The target is an EfeO-type cupredoxin-like domain-containing protein from Lactobacillus, or possibly one domain of it.

Target sequence: MFFSNKQKQTIVVDKGYEPSEIHFKQGKPAEITFKVKTDNACLREVDFKSLDQKMDLFAPGKHQIAIPTDQKGEIPFVCGMDMFHGKIVVD

Starting design, a 79-residue minibinder: MSEEERIDAMLERNEKAIDKLAKAFAKKYGLDAGEAFFNKGWLFNVRNHFAVKSGKMSRKEARQLFEEFARAARAILKQ

The two are predicted to dock like this:
């Protein structure tokens, strides 16, 4: 890929999200990968409500999501039980 | 192949096409132009992908929008 300068962040999912706050520059490609280290069912699902996207982190395969960075602001994400929170800040 | 798989495959296929166009822009107009094209095309593709997954746009509509985008890009490259 000639243009592989995506802003990439891995989020470790163990006792919550690490990191839980991510900063991406506006207008540039961005991608999050979730690395699951827990079988805690509370962390099975991640919900990006403002993007209308849910991910099943216990499903097989990559746990990657492209982040639309065209608008400045915050993109929150939460677990399926609304107990663990994170956010992406586009600035 | 499921509809979800088809939608995701379209995202990946379009990203590869954007990368190829961006390389052509970089060759003709310089690296900054290629990078700017890739960034804009990538965001366009991702926004359409989410619109399809959320039911706000059909996969056919997204394909047509991408074809128009790619056609416009190729026209610029031929100037």
């Amino acid at each position: 890929m000639f243009f592989s300068n995506k802003q990439k962040q891995t989020i470790v999912v163990d006792k919550g999200y690490e990191p839980s706050e991510i900063h991406f520059k506006q207008g540039k490609p961005a991608e999050i990968t979730f690395k699951v280290k827990t079988d805690n069912a509370c962390l099975r699902e991640v919900d990006f409500k403002s993007l209308d996207q849910k991910m099943d982190l216990f499903a097989p395969g990559k746990h990657q999501i492209a982040i639309p960075t065209d608008q400045k602001g915050e993109i929150p994400f939460v677990c399926g039980m609304d107990m663990f929170h994170g956010k992406i800040v586009v600035d | 192949m499921s509809e979800e798989e088809r939608i995701d495959a379209m995202l990946e296929r379009n990203e590869k096409a954007i990368d190829k166009l961006a390389k052509a822009f970089a060759k003709k107009y310089g690296l900054d132009a290629g990078e700017a094209f890739f960034n804009k095309g990538w965001l366009f593709n991702v926004r359409n992908h989410f619109a399809v997954k959320s039911g706000k746009m059909s996969r056919k509509e997204a394909r047509q929008l991408f074809e128009e985008f790619a056609r416009a890009a190729r026209a610029i490259l031929k100037q």

The site combines the target's N-terminal segment, including F2, F3 and K6, with a surface of loops and strands around P29, L51 to Q53 and A66 to D70. The binder's first helix meets the N-terminal segment, and its second runs across the rest. All structures and binding effects described here are computed, not measured.

The first round makes E15A/D19R in the starting design, where E15 forms a salt bridge with target K6 and D19 hydrogen-bonds to the backbone of target F3. The pair is predicted to destabilize the complex greatly, leaving no reliable binding arrangement. Losing both acids near K6 is a plausible cause, though their roles cannot be separated.

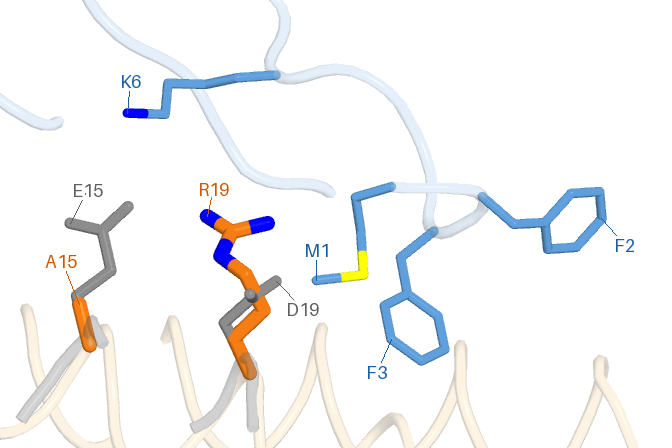
E15A/D19R beside target M1, F2, F3 and K6, with old side chains gray, new ones orange and target residues blue. Only one of the repeated predictions is pictured each time, with dashes for its possible hydrogen bonds; a bond that most other predictions lack is treated as absent in the text.

Round 2 tries S54T, at a serine resting against target D52. Predicted binding is essentially unchanged, so the starting design remains the current lead. Threonine keeps that contact, and binder K53 gains a hydrogen bond to target Q53. There appears to be room for the extra methyl but no reward for it.

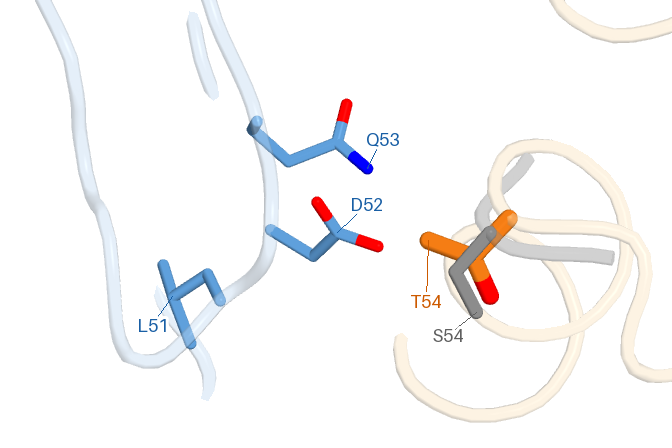
S54T with target L51, D52 and Q53.

E15Q/L31I, in round 3, changes the partner of target K6 and a leucine that grazes target F2 and F3. The modelled interaction gets weaker. I31 reaches F3, but Q15 has no lasting partner, and contacts shift along the second helix. The missing salt bridge may outweigh the gains, although neither replacement is tested alone.

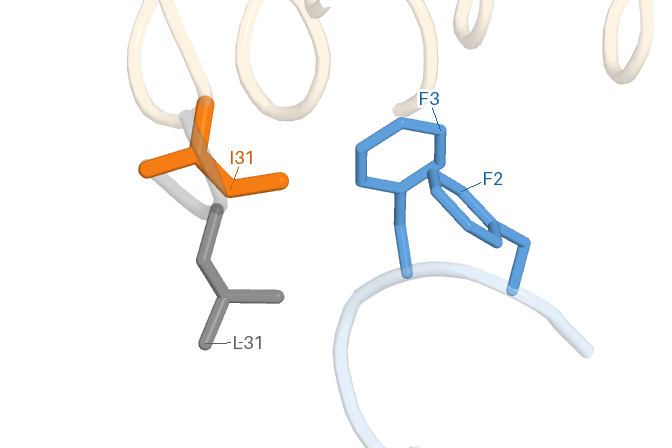
L31I near target F2 and F3.

Round 4 is W42Y. The tryptophan, in the second helix, spans target P29, A30, A66 and I67. This variant is predicted to bind worse. Tyrosine touches P29 and K6 and hydrogen-bonds to the A30 backbone, but leaves A66 and I67. Its smaller ring probably cannot bridge both sides of this nonpolar patch.

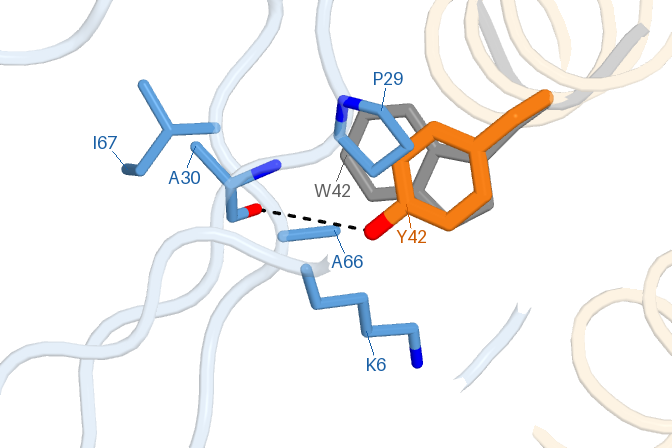
W42Y among target K6, P29, A30, A66 and I67.

In round 5, F38Q/F50S replaces two second-helix rings: F38 lies against target F3 and P29, and F50 against L51, Q53, I65 and P68. The predicted effect is strongly negative, and the binder has no dependable placement. Polar side chains at both positions likely give up too much buried nonpolar surface.

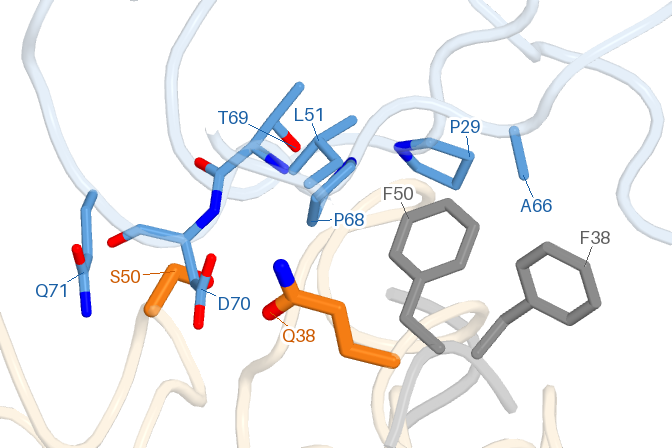
F38Q/F50S laid onto the starting pose, with target residues including P29, L51, A66 and P68.

W42S/K53L follows in round 6, altering the tryptophan over target P29 and A66 and the lysine touching target Q53. It is predicted to weaken binding severely, with no trustworthy complex emerging. Serine can cover little of the tryptophan's patch, which makes it the likelier cause, but K53L may contribute.

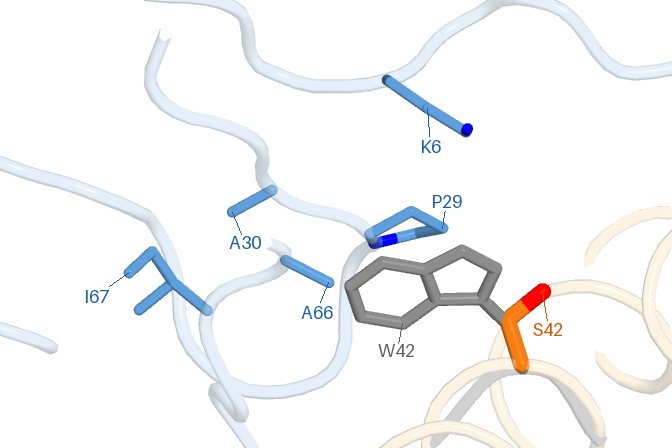
W42S laid onto the starting pose, near target K6, P29, A30, A66 and I67.

Round 7 makes F50L alone, at the ring contacting target L51, Q53, I65 and P68. The replacement is predicted to stabilize the complex greatly, and this design becomes the current lead. Leucine retains only Q53 and P68, so added contact does not explain the gain. A smaller, still nonpolar side chain may let the helix sit more comfortably.

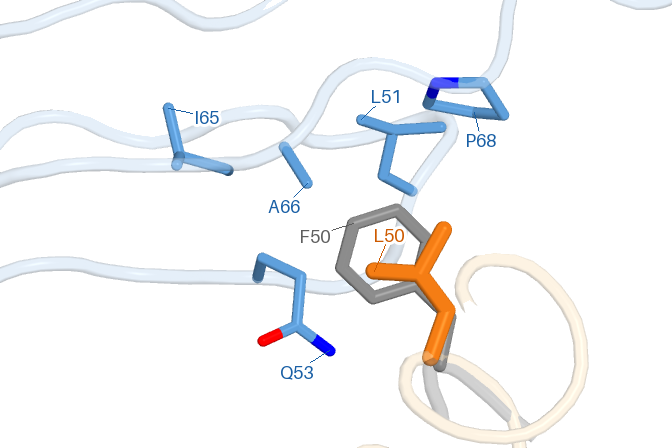
F50L with target L51, Q53, I65, A66 and P68.

Round 8 applies W42Y to the design carrying L50, where the tryptophan still covers target P29, A30, A66 and I67. The modelled interaction gets much weaker. Tyrosine now holds only P29, and a new contact between binder D19 and target F3 does not compensate. Both backgrounds suggest that this patch needs the breadth of the indole ring.

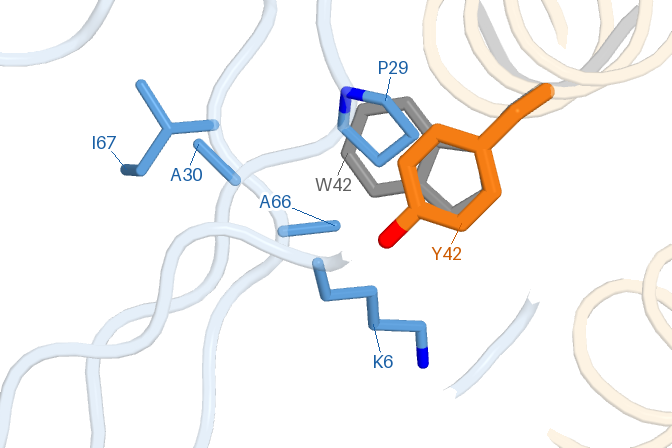
W42Y in the L50 design, with target K6, P29, A30, A66 and I67.

M10A/S54N, in round 9, pairs a first-helix methionine that has no regular target partner with the serine beside target D52. The predicted effect is neutral, and the current lead stays. N54 keeps D52 and adds hydrogen bonds to target Q53 and the L51 backbone, while A10 makes no lasting contact. Bonds at this edge may simply replace those made with water.

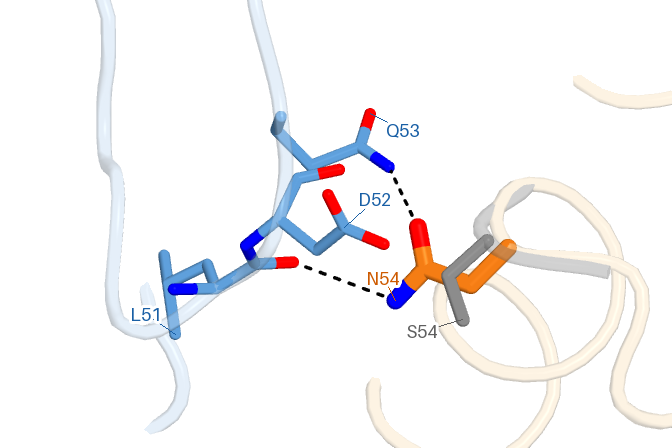
S54N beside target L51, D52 and Q53.

Round 10 tests L50R, at the leucine against target Q53 and P68. The design is predicted to bind far worse, and its position on the target becomes uncertain. A long, charged side chain probably fits poorly where a compact hydrocarbon sits against proline.

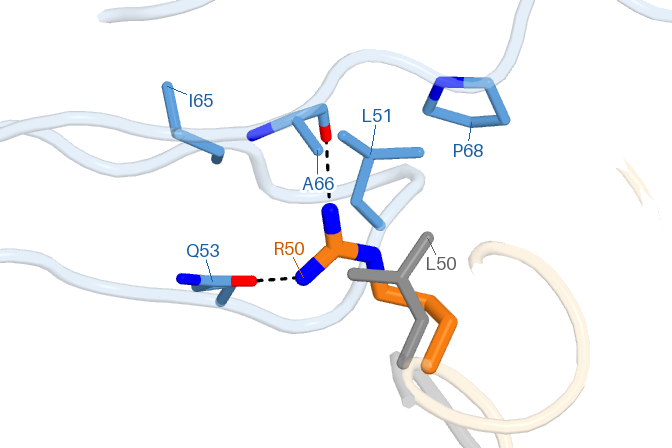
L50R near target L51, Q53, I65, A66 and P68.

Round 11 combines D19R/V46P. In the current lead, D19 only brushes target F2 and F3, while V46 rests on A66 and P68. The pair is predicted to destabilize the complex sharply, and no credible arrangement results. Proline could distort the second helix, and arginine reverses the charge near the target's N-terminus; either might be responsible.

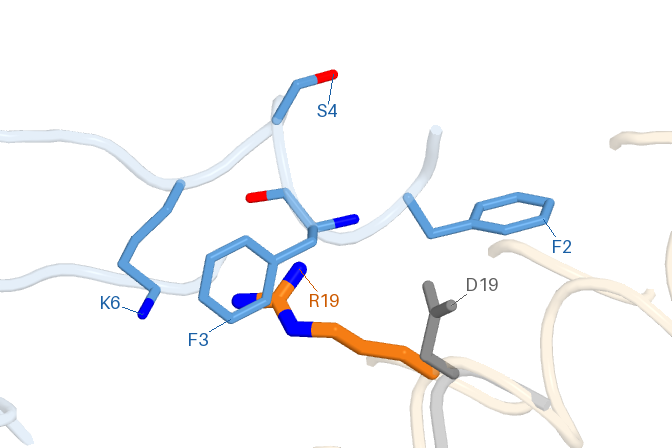
D19R laid onto the earlier design's pose, with target F2, F3, S4 and K6.

Round 12 introduces K23M/A70V. K23 lies against target F2, and binder A70, in the third helix, has no regular target contact. The predicted effect is positive, and both replacements join the current lead. M23 touches F2 and F3, D19 gains contact with F2, and V70 remains off the interface. Methionine plausibly suits these aromatic rings better than lysine, but valine could also help by supporting the fold.

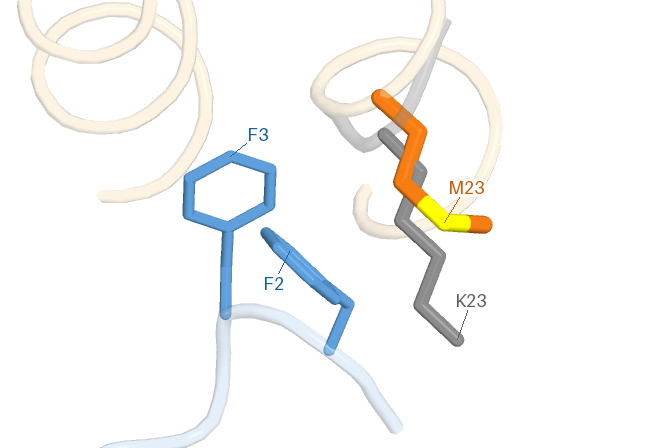
K23M against target F2 and F3.

L43Q, in round 13, changes a second-helix leucine touching target G27, P68, T69 and D70. It is predicted to strengthen binding and is carried forward. Glutamine hydrogen-bonds to the T69 side chain and to the backbone of T69 and D70. Salt bridges also appear from binder E35 to target K28 and from binder K56 to target D52, and the L50 backbone bonds to target Q53. The amide likely satisfies polar loop groups that leucine could only cover.

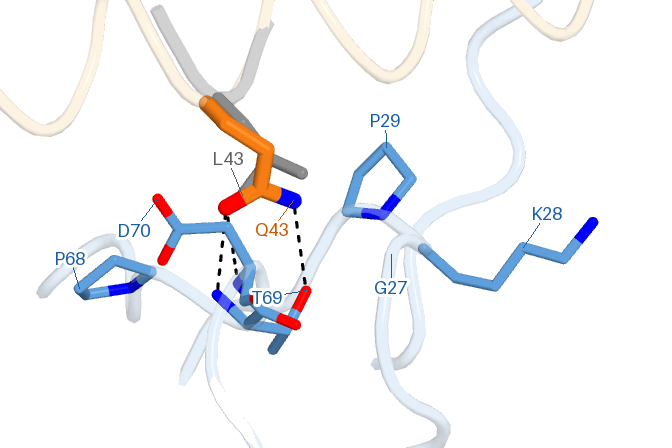
L43Q with target G27, K28, P29, P68, T69 and D70.

Round 14 makes D19K/Q43H. D19 touches target F2 and bonds to the F3 backbone, and Q43 bonds to T69 and D70. The modelled interaction gets far weaker. Histidine preserves those bonds and adds G27 and P68, whereas K19 merely skims F3 and S4. That points toward the loss of aspartate, without clearing histidine.

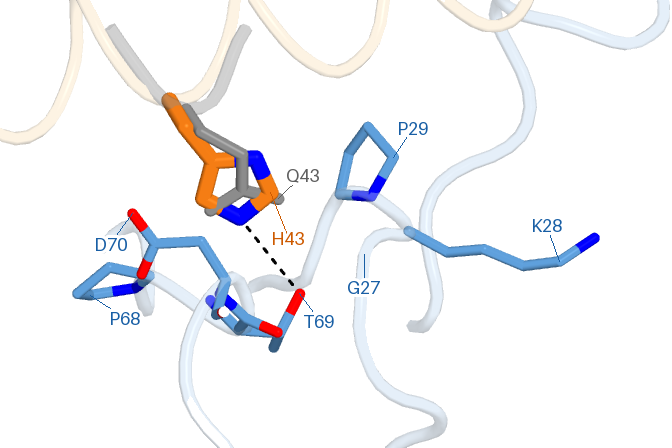
Q43H with target G27, K28, P29, P68, T69 and D70.

In round 15, A22V/L31Y enlarges two residues near target F3, which A22 rests against and L31 just reaches. The predicted effect is heavily negative. Both new side chains meet F2 instead, binder E15 loses its salt bridge to K6, and D19 loses its hold on F2 and F3. The added bulk seems to displace the target's N-terminal segment.

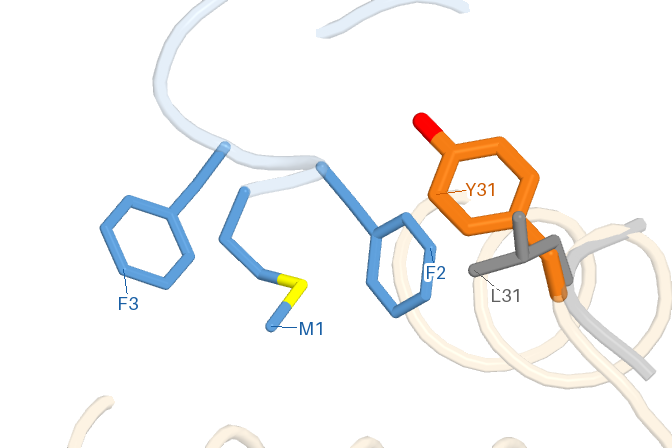
L31Y near target M1, F2 and F3.

D19E/R47L, in round 16, changes the aspartate bonded to the target F3 backbone and an arginine that touches P68 and pairs with target D70. This is predicted to weaken binding substantially. E19 touches F3 without the hydrogen bond, L47 keeps P68 without the salt bridge, and the bridge from binder K56 to target D52 also disappears. Glutamate may be too long for aspartate's role, but losing R47 could matter as much.

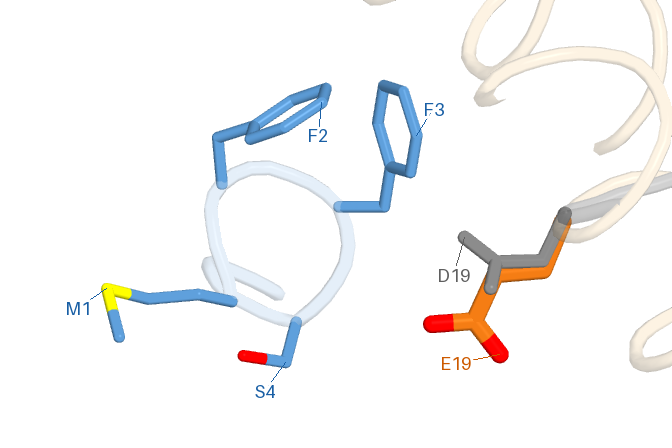
D19E with target M1, F2, F3 and S4.

Round 17 is V46M, at the valine against target A66 and P68. The variant is predicted to bind much worse. Methionine keeps both partners, yet binder A26 loses F3, W42 loses A30, and the L50 backbone loses its bond to Q53. The longer side chain probably pushes the helix out of its close fit.

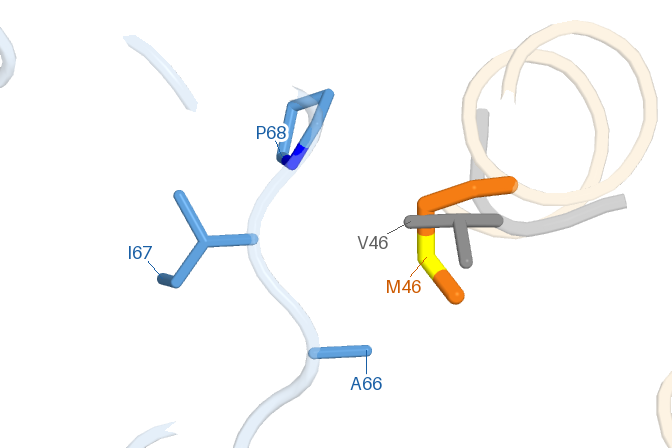
V46M against target A66, I67 and P68.

The best design overall is that of round 13, carrying K23M/L43Q/F50L/A70V. It is predicted to bind far better than the starting design, with a confidently modelled interface.

Final sequence: MSEEERIDAMLERNEKAIDKLAMAFAKKYGLDAGEAFFNKGWQFNVRNHLAVKSGKMSRKEARQLFEEFVRAARAILKQ

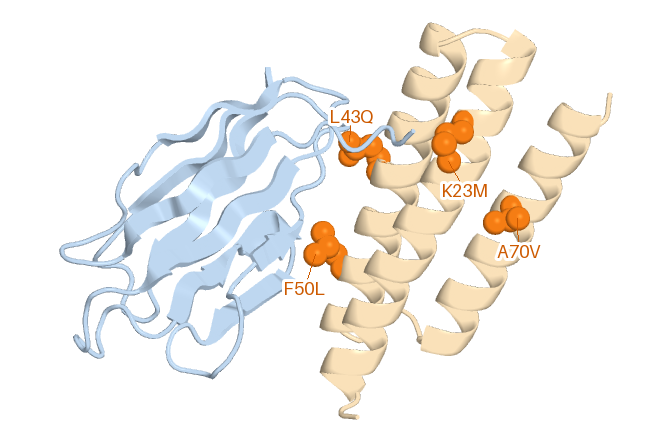
The whole final complex, with the target pale blue, the binder pale orange and side chains that differ from the start as orange spheres.

For this target, the predictions favor a closely fitted nonpolar center on the binder's second helix: a broad tryptophan at 42 across target P29 and A66, a small valine at 46, and leucine rather than phenylalanine or arginine at 50. Beside these, glutamine at 43 suits the target's polar T69–D70 loop, while position 54 accepts several small polar residues with no predicted gain.

Other preferences rest on paired replacements and are less certain. The predictions favor keeping binder F38 against target F3 and P29, and R47 opposite target D70. Along the target's N-terminal segment, they favor E15 for K6, a short aspartate at 19 for the F3 backbone, and a small A22 with nonpolar M23 against F3. They argue against shrinking 42, lengthening 46, putting positive charge at 19 or 50, placing proline in the second helix, or crowding F3 with bulk at 22 and 31.